# Editing an antibody Fv against an ArsR family regulator

The target is an ArsR family transcriptional regulator from a Paracoccaceae bacterium.

Target sequence: MSRPETDHIARLSFAMGHPRRVALFDLLSARPETGNSLAALENASKIPRASLIYHLRRMESVGLVRRRAKGSSTELTLVRSALSPLKSAVASRACGTLSAGIQPPKLKVYT

Starting Fv (heavy chain H: and light chain L:, each numbered sequentially): VH: EVQLVESGGNLVQPGGSLRLSCEVSGFTLSSYLMSWVRQAPGQGLEWLSIIPESGFSLYAESVKDRFTISRPDSKNTLYLQMNSLRAEDTGTYFCARVHDYFSESMDVWGQGTTVTVSS VL: DIQMTQSPSSLSASVGDRVTITCQASQDISRYLNWYQQKPGKAPKLLIYGASSLHTGVSSKFSGSGSGTHFTLTISSLQPEDIATYYCQQDYDPKQSFGGGTKVEIK

Here is the predicted structure of the unmutated complex.
């Protein structure tokens, strides 16, 4: 993995690395297409408004959350695809360093 | 080498204004969250404000609407604009770098600049 | 807002003593608790982050423990250079807050 990818994985991990931001991710996941108003997220999360905006900004800085205009209001939506690099990085490391080309043993059934 | 140097501390009268500066070196200011913390004489540390890399800032209730943290894009300088100063604002003011990879602890501090508010 | 209560506010101990300082949060802050050392006339210095992680370059004589609402900082063997005021600080909420400090002196 290149150094820019490693830095990005670290930033994604930090953005998800807080109980409040995990809870916000779950709330945003519940309405992926319509989005959530800031007021709705404040009511559901019980996070004080100024702190809520801070958490959302941290998620926005890595592309996990996007602001969209919808009519006269602003909505917050989850950009689930932004997690793909982290998902891949975790999957490859959870399998360990088996990249040494270990192959399953051949089965005689094939002959 | 990473360094933070505060300046602008002075004697001011109640109701006055003052702007503190924090000049940074050894890192890119816009890549880090930054904070201001103060300490009244003989007292403990009081967190004042935090500014993330992009625009939205938070303030302690004691200074909300009177103090403004900023970092203009063209400078390696963090500012704290202090308006409507009161005697209880007297103290040493530190700028600090907030580390955002592992925690939001303050890993680098300046030496502070002293503000005195008296008539 | 999250309030942090340190105890004791001051203590005196002998050289070589094991010193423990406590910090109580007004709500569950998980492990989002940092410790700082401030010597007289100096800026604070980060010792511990994340309740128990030692900051780079800090002596292993310092250790932190705790989670939730109750946290401790331990100095394994107090020496003259450890005379300072120690502060806990929560970073669970971005509106951060410090404890009142614990002044440590030698008898």
């Amino acid at each position: 993995m290149s150094r820019p990818e490693t830095d990005h994985i670290a930033r994604l991990s930090f953005a998800m690395g807080h109980p409040r931001r995990v809870a916000l991710f779950d709330l945003l996941s519940a309405r992926p297409e319509t989005g959530n108003s800031l007021a709705a997220l404040e009511n559901a999360s019980k996070i004080p408004r100024a702190s809520l905006i801070y958490h959302l900004r941290r998620m926005e800085s890595v592309g996990l959350v996007r602001r969209r205009a919808k009519g006269s209001s602003t909505e917050l939506t989850l950009v689930r695809s932004a997690l793909s690099p982290l998902k891949s990085a975790v999957a490859s490391r959870a399998c360990g360093t088996l990249s040494a080309g270990i192959q399953p043993p051949k089965l005689k059934v094939y002959t | 080498e990473v360094q933070l140097v505060e300046s602008g501390g002075n004697l001011v009268q109640p109701g006055g204004s003052l702007r503190l500066s924090c000049e940074v070196s050894g890192f890119t200011l816009s890549s880090y969250l930054m904070s201001w913390v103060r300490q009244a004489p003989g007292q403990g540390l009081e967190w004042l404000s935090i500014i993330p890399e992009s625009g939205f800032s938070l303030y302690a209730e004691s200074v909300k609407d009177r103090f403004t943290i900023s970092r203009p894009d063209s400078k390696n300088t963090l500012y704290l604009q202090m308006n409507s100063l009161r005697a209880e604002d007297t103290g040493t003011y530190f700028c600090a770098r907030v580390h955002d990879y592992f925690s939001e602890s303050m890993d680098v501090w300046g030496q502070g600049t002293t503000v005195t508010v008296s008539s | 807002d999250i309030q942090m209560t340190q105890s004791p506010s001051s203590l005196s101990a002998s050289v070589g003593d094991r010193v423990t300082i406590t910090c109580q949060a007004s709500q569950d802050i998980s492990r989002y608790l940092n410790w700082y050392q401030q010597k007289p006339g100096k800026a604070p210095k980060l010792l511990i982050y994340g309740a128990s992680s030692l900051h780079t370059g800090v002596s292993s004589k310092f250790s932190g423990s705790g989670s939730g609402t109750h946290f401790t900082l331990t100095i394994s063997s107090l020496q003259p250079e450890d005379i300072a005021t120690y502060y806990c600080q929560q970073d669970y909420d971005p509106k951060q807050s410090f404890g009142g400090g614990t002044k440590v002196e030698i008898k």

Nothing here is measured in a laboratory; all structures and binding outcomes are computed.

## Candidate 1: H:Leu29Phe, H:Asp100Glu, H:Ser103Thr

H:Leu29 in CDR-H1 has no lasting target contact, while H:Asp100 and H:Ser103 in CDR-H3 graze target Phe14. Could these edits give the binder a tighter hold?

Prediction: Yes, a tighter hold. The contacts at these positions stay the same and do not explain the gain. All three edits carry forward into the current lead.

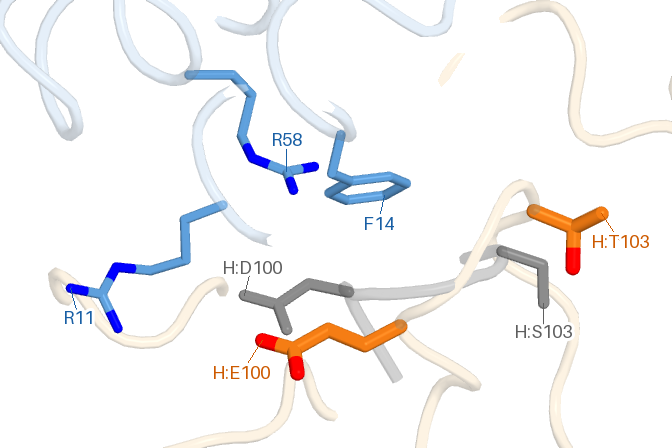
H:Asp100Glu and H:Ser103Thr with target Arg11, Phe14 and Arg58, showing old side chains in gray, new ones in orange and target residues in blue. Dashes in these pictures mark polar contacts in a single prediction; the text goes by what most predictions agree on, which may be fewer bonds.

## Candidate 2: H:Ser54Asp

H:Ser54 in CDR-H2 makes no consistent contact. Is the aspartate variant predicted to strengthen or weaken binding?

Prediction: It strengthens binding. H:Asp54 forms a salt bridge with target Arg57, which probably outweighs the loss of another between H:Glu104 and target Arg58. This becomes the current lead.

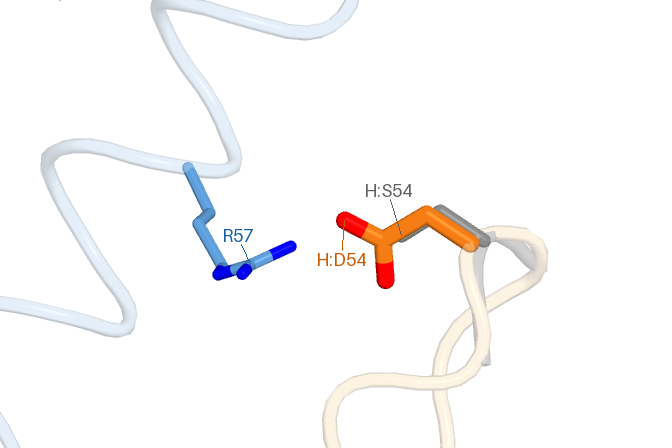
H:Ser54Asp with target Arg57.

## Candidate 3: H:Asp54Asn, H:Tyr101Asp, L:Asp93Glu

H:Asp54 pairs with target Arg57, and H:Tyr101 in CDR-H3 rests against target Ala10 and Arg11. L:Asp93 in CDR-L3 forms a salt bridge with target Arg20 and a hydrogen bond with target Ser51. Do these edits improve complementarity?

Prediction: No, binding worsens greatly, and no reliable bound arrangement emerges. Neutralizing an acid, removing a ring and lengthening a paired side chain could each contribute.

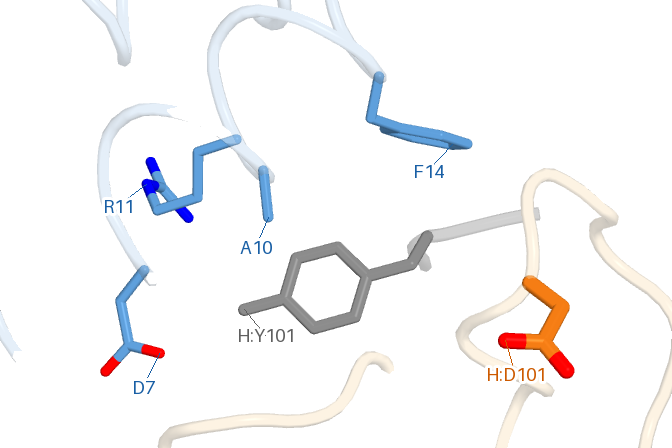
H:Tyr101Asp, overlaid on the current lead's pose, with target Asp7, Ala10, Arg11 and Phe14.

## Candidate 4: H:Tyr101Phe

This edit removes the hydroxyl from the ring lying against target Ala10 and Arg11. What does it do to the strength of the complex?

Prediction: Nothing notable. Phenylalanine loses the packing against target Arg11 but still covers Ala10, suggesting that the ring matters more than the hydroxyl. The current lead keeps tyrosine.

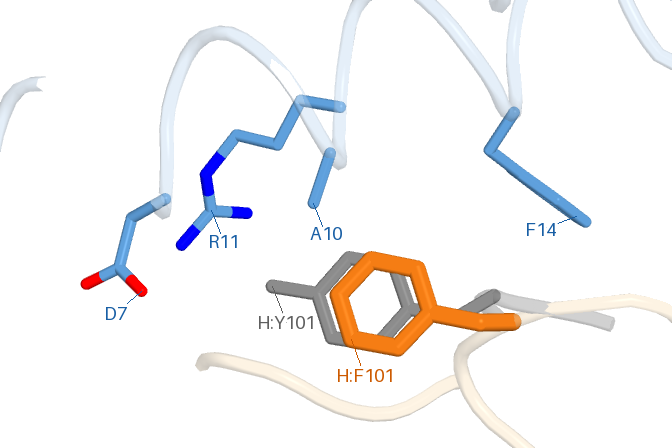
H:Tyr101Phe with target Asp7, Ala10, Arg11 and Phe14.

## Candidate 5: H:Pro52Arg

H:Pro52 in CDR-H2 sits against target Tyr54. Is the arginine variant a stronger binder?

Prediction: No, it is weaker. Arginine lies against target Tyr54 and Arg57 but brings its positive charge close to target Arg58. Repulsion is a likely cause, and losing proline may also loosen the loop. Proline stays.

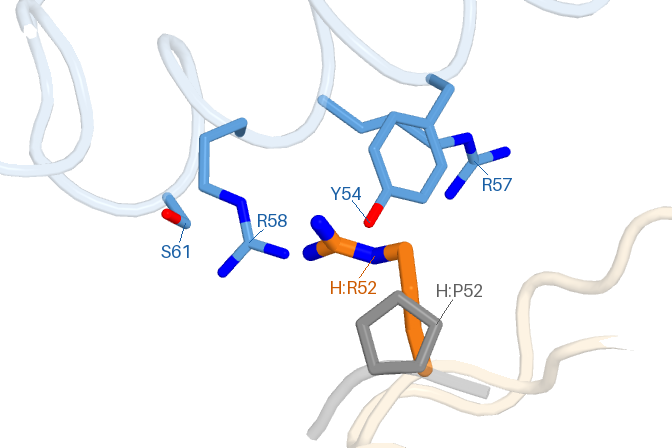
H:Pro52Arg with target Tyr54, Arg57, Arg58 and Ser61.

## Candidate 6: H:Glu53Asp, H:Leu58Ala, L:Tyr92Phe

In CDR-H2, H:Glu53 pairs with target Arg58, and H:Leu58 covers target Ala50 and Tyr54. L:Tyr92 in CDR-L3 contacts target His18 and Arg20, with a backbone hydrogen bond to the histidine. Could these edits tighten the hold?

Prediction: No, the hold is much looser, and the edits are dropped. H:Asp53 loses the salt bridge and only brushes target Arg11, while H:Ala58 falls out of contact. L:Phe92 keeps the old contacts and adds target Pro19, so the heavy-chain losses seem the likelier cause.

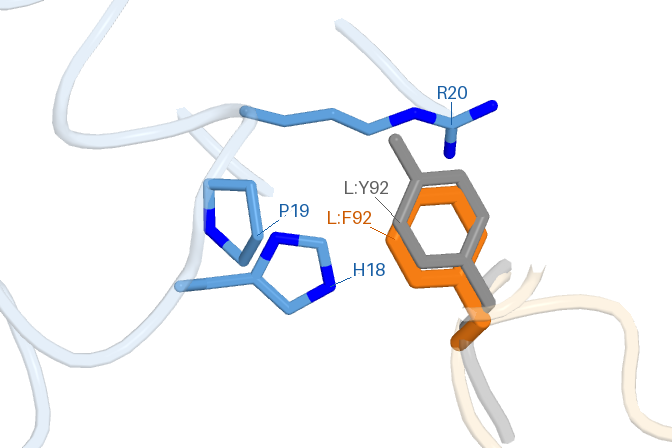
L:Tyr92Phe with target His18, Pro19 and Arg20.

## Candidate 7: H:Glu53Asp, H:Phe102Ile, L:Ser30Tyr, L:Lys95Ile

H:Glu53 pairs with target Arg58, and H:Phe102 in CDR-H3 grazes target Phe14. Neither L:Ser30 in CDR-L1 nor L:Lys95 in CDR-L3 makes lasting contact. Is this variant predicted to strengthen or weaken binding?

Prediction: It strengthens binding, and all four edits enter the current lead. This time H:Asp53 keeps the salt bridge. L:Tyr30 settles against target Pro19, and H:Tyr101 gains a hydrogen bond to target Arg11. H:Ile102 and L:Ile95 only skim target Phe14 and Ser51, respectively. Aromatic rings pack well against proline, so L:Tyr30 may help, but no edit's share is isolated.

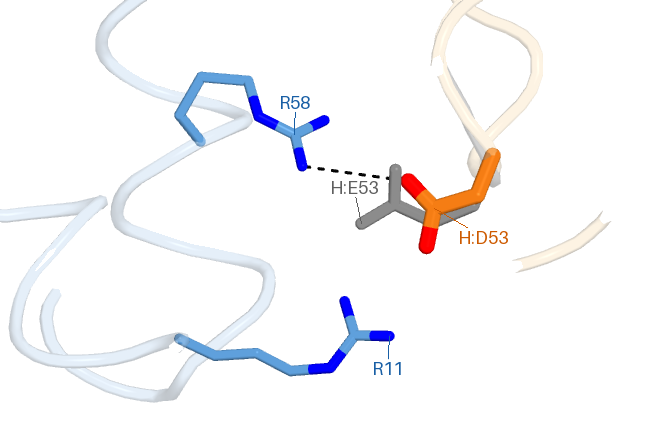
H:Glu53Asp with target Arg11 and Arg58.

## Candidate 8: H:Leu33Tyr, H:Phe56Tyr, L:Tyr32Phe, L:Pro94Arg

H:Leu33 in CDR-H1 grazes target Tyr54, while H:Phe56 in CDR-H2 covers target Ile53, Tyr54 and Arg57. L:Tyr32 in CDR-L1 hydrogen-bonds to the backbone of target Gly17 and lies against His18 and Pro19. L:Pro94 in CDR-L3 meets target Ser51 and Tyr54. Do these edits improve complementarity?

Prediction: No, binding worsens sharply, leaving no trustworthy pose. Larger side chains may crowd target Tyr54, and L:Phe32 lacks the hydrogen-bonding hydroxyl. The current lead stands.

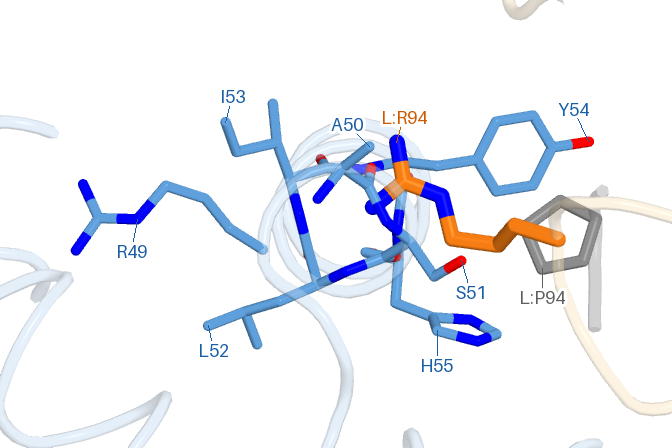
L:Pro94Arg, overlaid on the current lead's pose, with target Ala50, Ser51, Ile53, Tyr54 and His55.

## Candidate 9: H:Pro52Glu, H:Asp53Leu, H:Tyr101Lys, L:Tyr92Arg

H:Pro52 meets target Tyr54, and H:Asp53 pairs with target Arg58. H:Tyr101 hydrogen-bonds to target Asp7 and Arg11 and covers Ala10, while L:Tyr92 lies along target His18, Pro19 and Arg20. What do these edits do to the strength of the complex?

Prediction: They weaken it greatly and are discarded. The binder cannot be placed with confidence. Plausible causes include the lost acid at H:53 and the replacement of rings with positive charges beside target arginines.

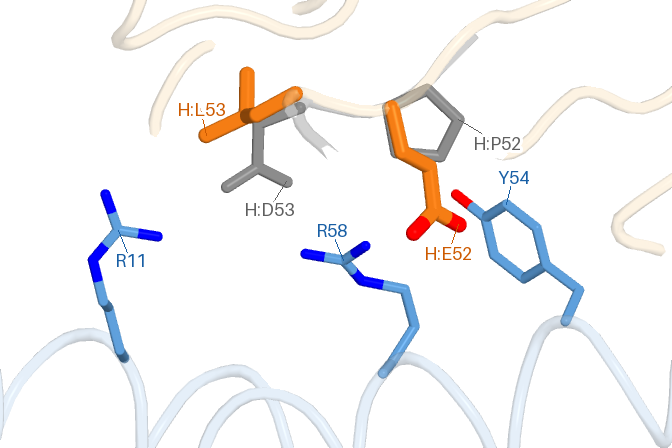
H:Pro52Glu and H:Asp53Leu, overlaid on the current lead's pose, with target Arg11, Tyr54 and Arg58.

## Candidate 10: H:Asp54Asn, H:Phe56Tyr, H:Leu58Phe, H:Tyr101Phe

H:Asp54 pairs with target Arg57. Together, H:Phe56 and H:Leu58 cover target Ala50, Ile53, Tyr54 and Arg57, while H:Tyr101 hydrogen-bonds to target Asp7 and Arg11. Is this variant a stronger binder?

Prediction: No, it is far weaker, and the current lead stands. The salt bridge and those hydrogen bonds disappear, and H:Tyr56 packs only against target Arg57. H:Phe58 and H:Phe101 preserve their packing, and H:Glu104 gains contact with target Phe14. The CDR-H2 edits probably matter most, since H:Tyr101Phe alone is neutral in candidate 4.

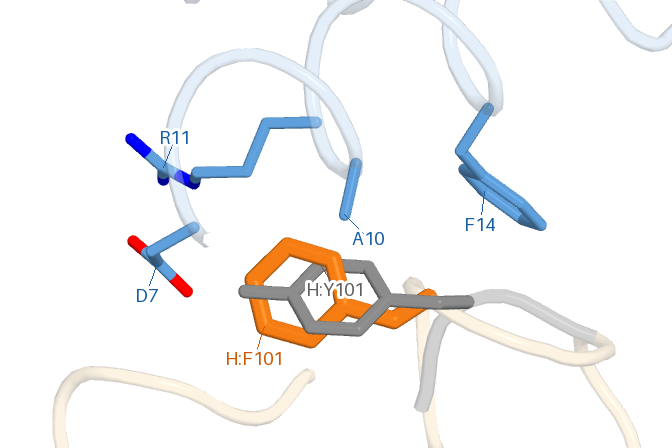
H:Tyr101Phe with target Asp7, Ala10, Arg11 and Phe14.

## Candidate 11: H:Leu33Glu, H:Tyr101Phe, H:Glu104Ser

H:Leu33 brushes target Tyr54, to which H:Glu104 in CDR-H3 hydrogen-bonds. H:Tyr101 engages target Asp7, Ala10 and Arg11. Could these edits give a tighter hold?

Prediction: No, the hold stays similar, and the edits are not kept. H:Ser104 loses contact, but H:Glu33 takes over the hydrogen bond and packing with target Tyr54, which may compensate. H:Phe101 shifts onto target Phe14, and H:Asp53 loses its salt bridge.

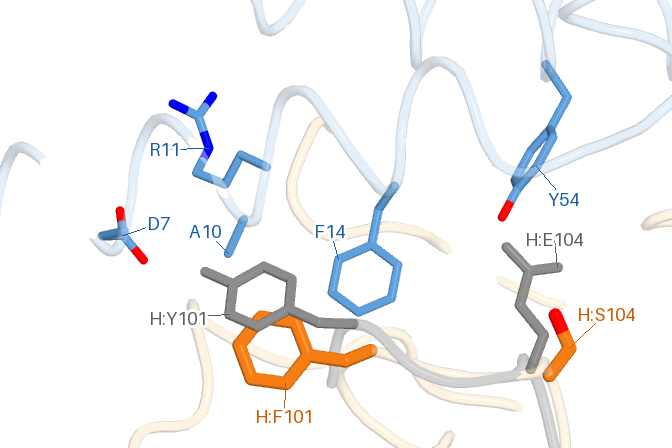
H:Tyr101Phe and H:Glu104Ser with target Asp7, Ala10, Arg11, Phe14 and Tyr54.

## Candidate 12: H:Asp54Lys, L:Tyr30Arg, L:Ile95Met

H:Asp54 pairs with target Arg57, L:Tyr30 rests on target Pro19, and L:Ile95 skims target Ser51. Is this variant predicted to strengthen or weaken binding?

Prediction: It weakens binding and is set aside. H:Lys54 loses contact, L:Arg30 only grazes target Pro19, and L:Met95 remains peripheral. H:Asp53 also parts from target Arg58, and H:Leu58 from target Tyr54. Charge reversal beside the arginines and reduced packing are likely contributors.

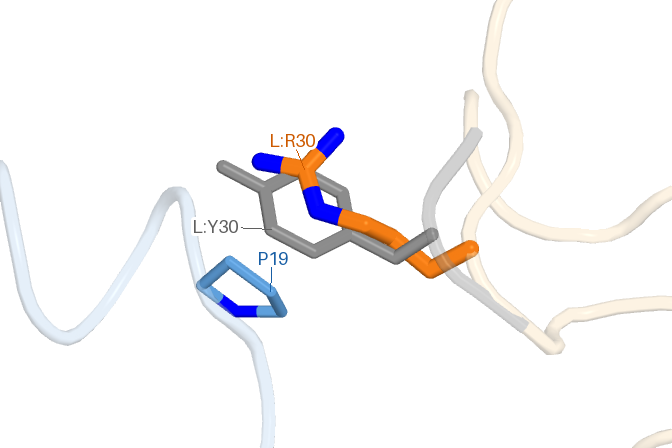
L:Tyr30Arg with target Pro19.

## Candidate 13: H:Phe56Val, H:Ile102Tyr, L:Tyr32Ser, L:Tyr92Ile

H:Phe56 covers target Ile53, Tyr54 and Arg57, and H:Ile102 brushes target Phe14. L:Tyr32 and L:Tyr92 together hold the target stretch from Gly17 to Arg20. Do these edits improve complementarity?

Prediction: No, binding becomes far worse, with no dependable pose to inspect. Replacing these interface rings with smaller side chains probably strips packing from both chains. None of the edits carries forward.

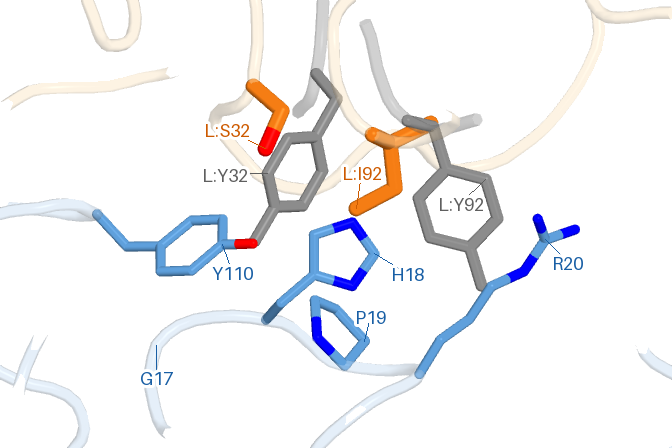
L:Tyr92Ile and L:Tyr32Ser, overlaid on the current lead's pose, with target Gly17, His18, Pro19, Arg20 and Tyr110.

## Candidate 14: H:Tyr101Phe

In the current lead, H:Tyr101 hydrogen-bonds to target Asp7 and Arg11 as well as packing against that helix. What does removing its hydroxyl now do to the strength of the complex?

Prediction: Nothing notable. The hydrogen bonds go, but the ring still lies against target Ala10 and Arg11. Those bonds may add little because water offers similar partners. Tyrosine stays.

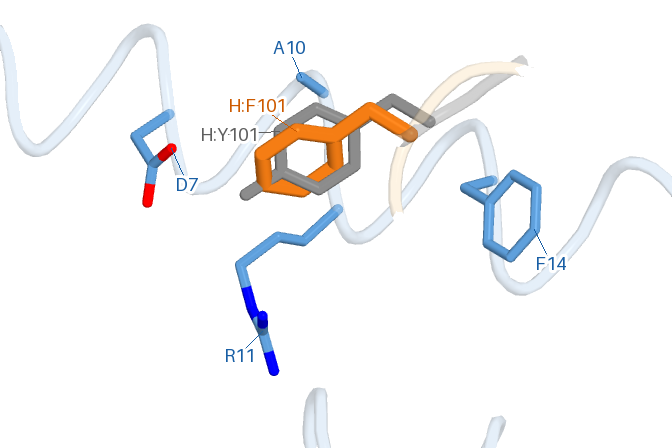
H:Tyr101Phe with target Asp7, Ala10, Arg11 and Phe14.

## Candidate 15: H:Leu58Phe

H:Leu58 fits against target Ala50 and Tyr54. Is the phenylalanine variant a stronger binder?

Prediction: No, it is weaker. The ring reaches the same residues, but neighboring H:Phe56 loses its packing against target Tyr54, suggesting that the extra bulk displaces it. Leucine stays.

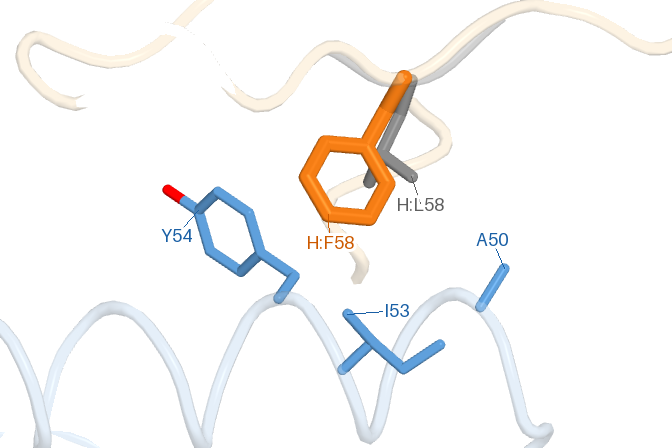
H:Leu58Phe with target Ala50, Ile53 and Tyr54.

## The resulting design

Candidate 7 is the best overall, carrying H:Leu29Phe, H:Glu53Asp, H:Ser54Asp, H:Asp100Glu, H:Phe102Ile, H:Ser103Thr, L:Ser30Tyr and L:Lys95Ile. It is predicted to bind far better than the starting Fv, with moderate confidence in its modelled interface.

Final sequence: VH: EVQLVESGGNLVQPGGSLRLSCEVSGFTFSSYLMSWVRQAPGQGLEWLSIIPDDGFSLYAESVKDRFTISRPDSKNTLYLQMNSLRAEDTGTYFCARVHEYITESMDVWGQGTTVTVSS VL: DIQMTQSPSSLSASVGDRVTITCQASQDIYRYLNWYQQKPGKAPKLLIYGASSLHTGVSSKFSGSGSGTHFTLTISSLQPEDIATYYCQQDYDPIQSFGGGTKVEIK

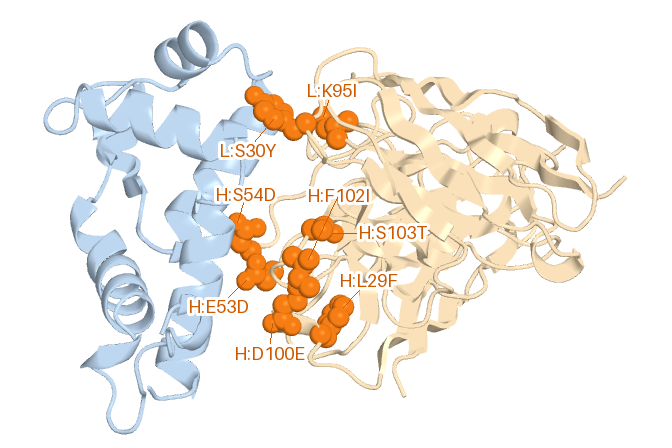
The whole final complex, with the target pale blue, the binder pale orange and side chains that differ from the start as orange spheres.

## What this target wants from a binder

The predictions favor acids at H:53 and H:54, facing target Arg58 and Arg57, with the clearest evidence for H:Asp54. Around target Tyr54, they favor close packing by H:Pro52, H:Phe56, H:Leu58 and L:Pro94, plus a hydrogen-bond partner such as H:Glu104. At H:101, against target Ala10, tyrosine and phenylalanine serve about equally.

Along target Gly17 to Arg20, the favored design places aromatic rings at L:30, L:32 and L:92 and an acid at L:93, although these positions are only tested in combined edits.

The predictions argue against positive charges near the target's arginines, extra bulk at H:58, and combinations that shrink the main packing side chains.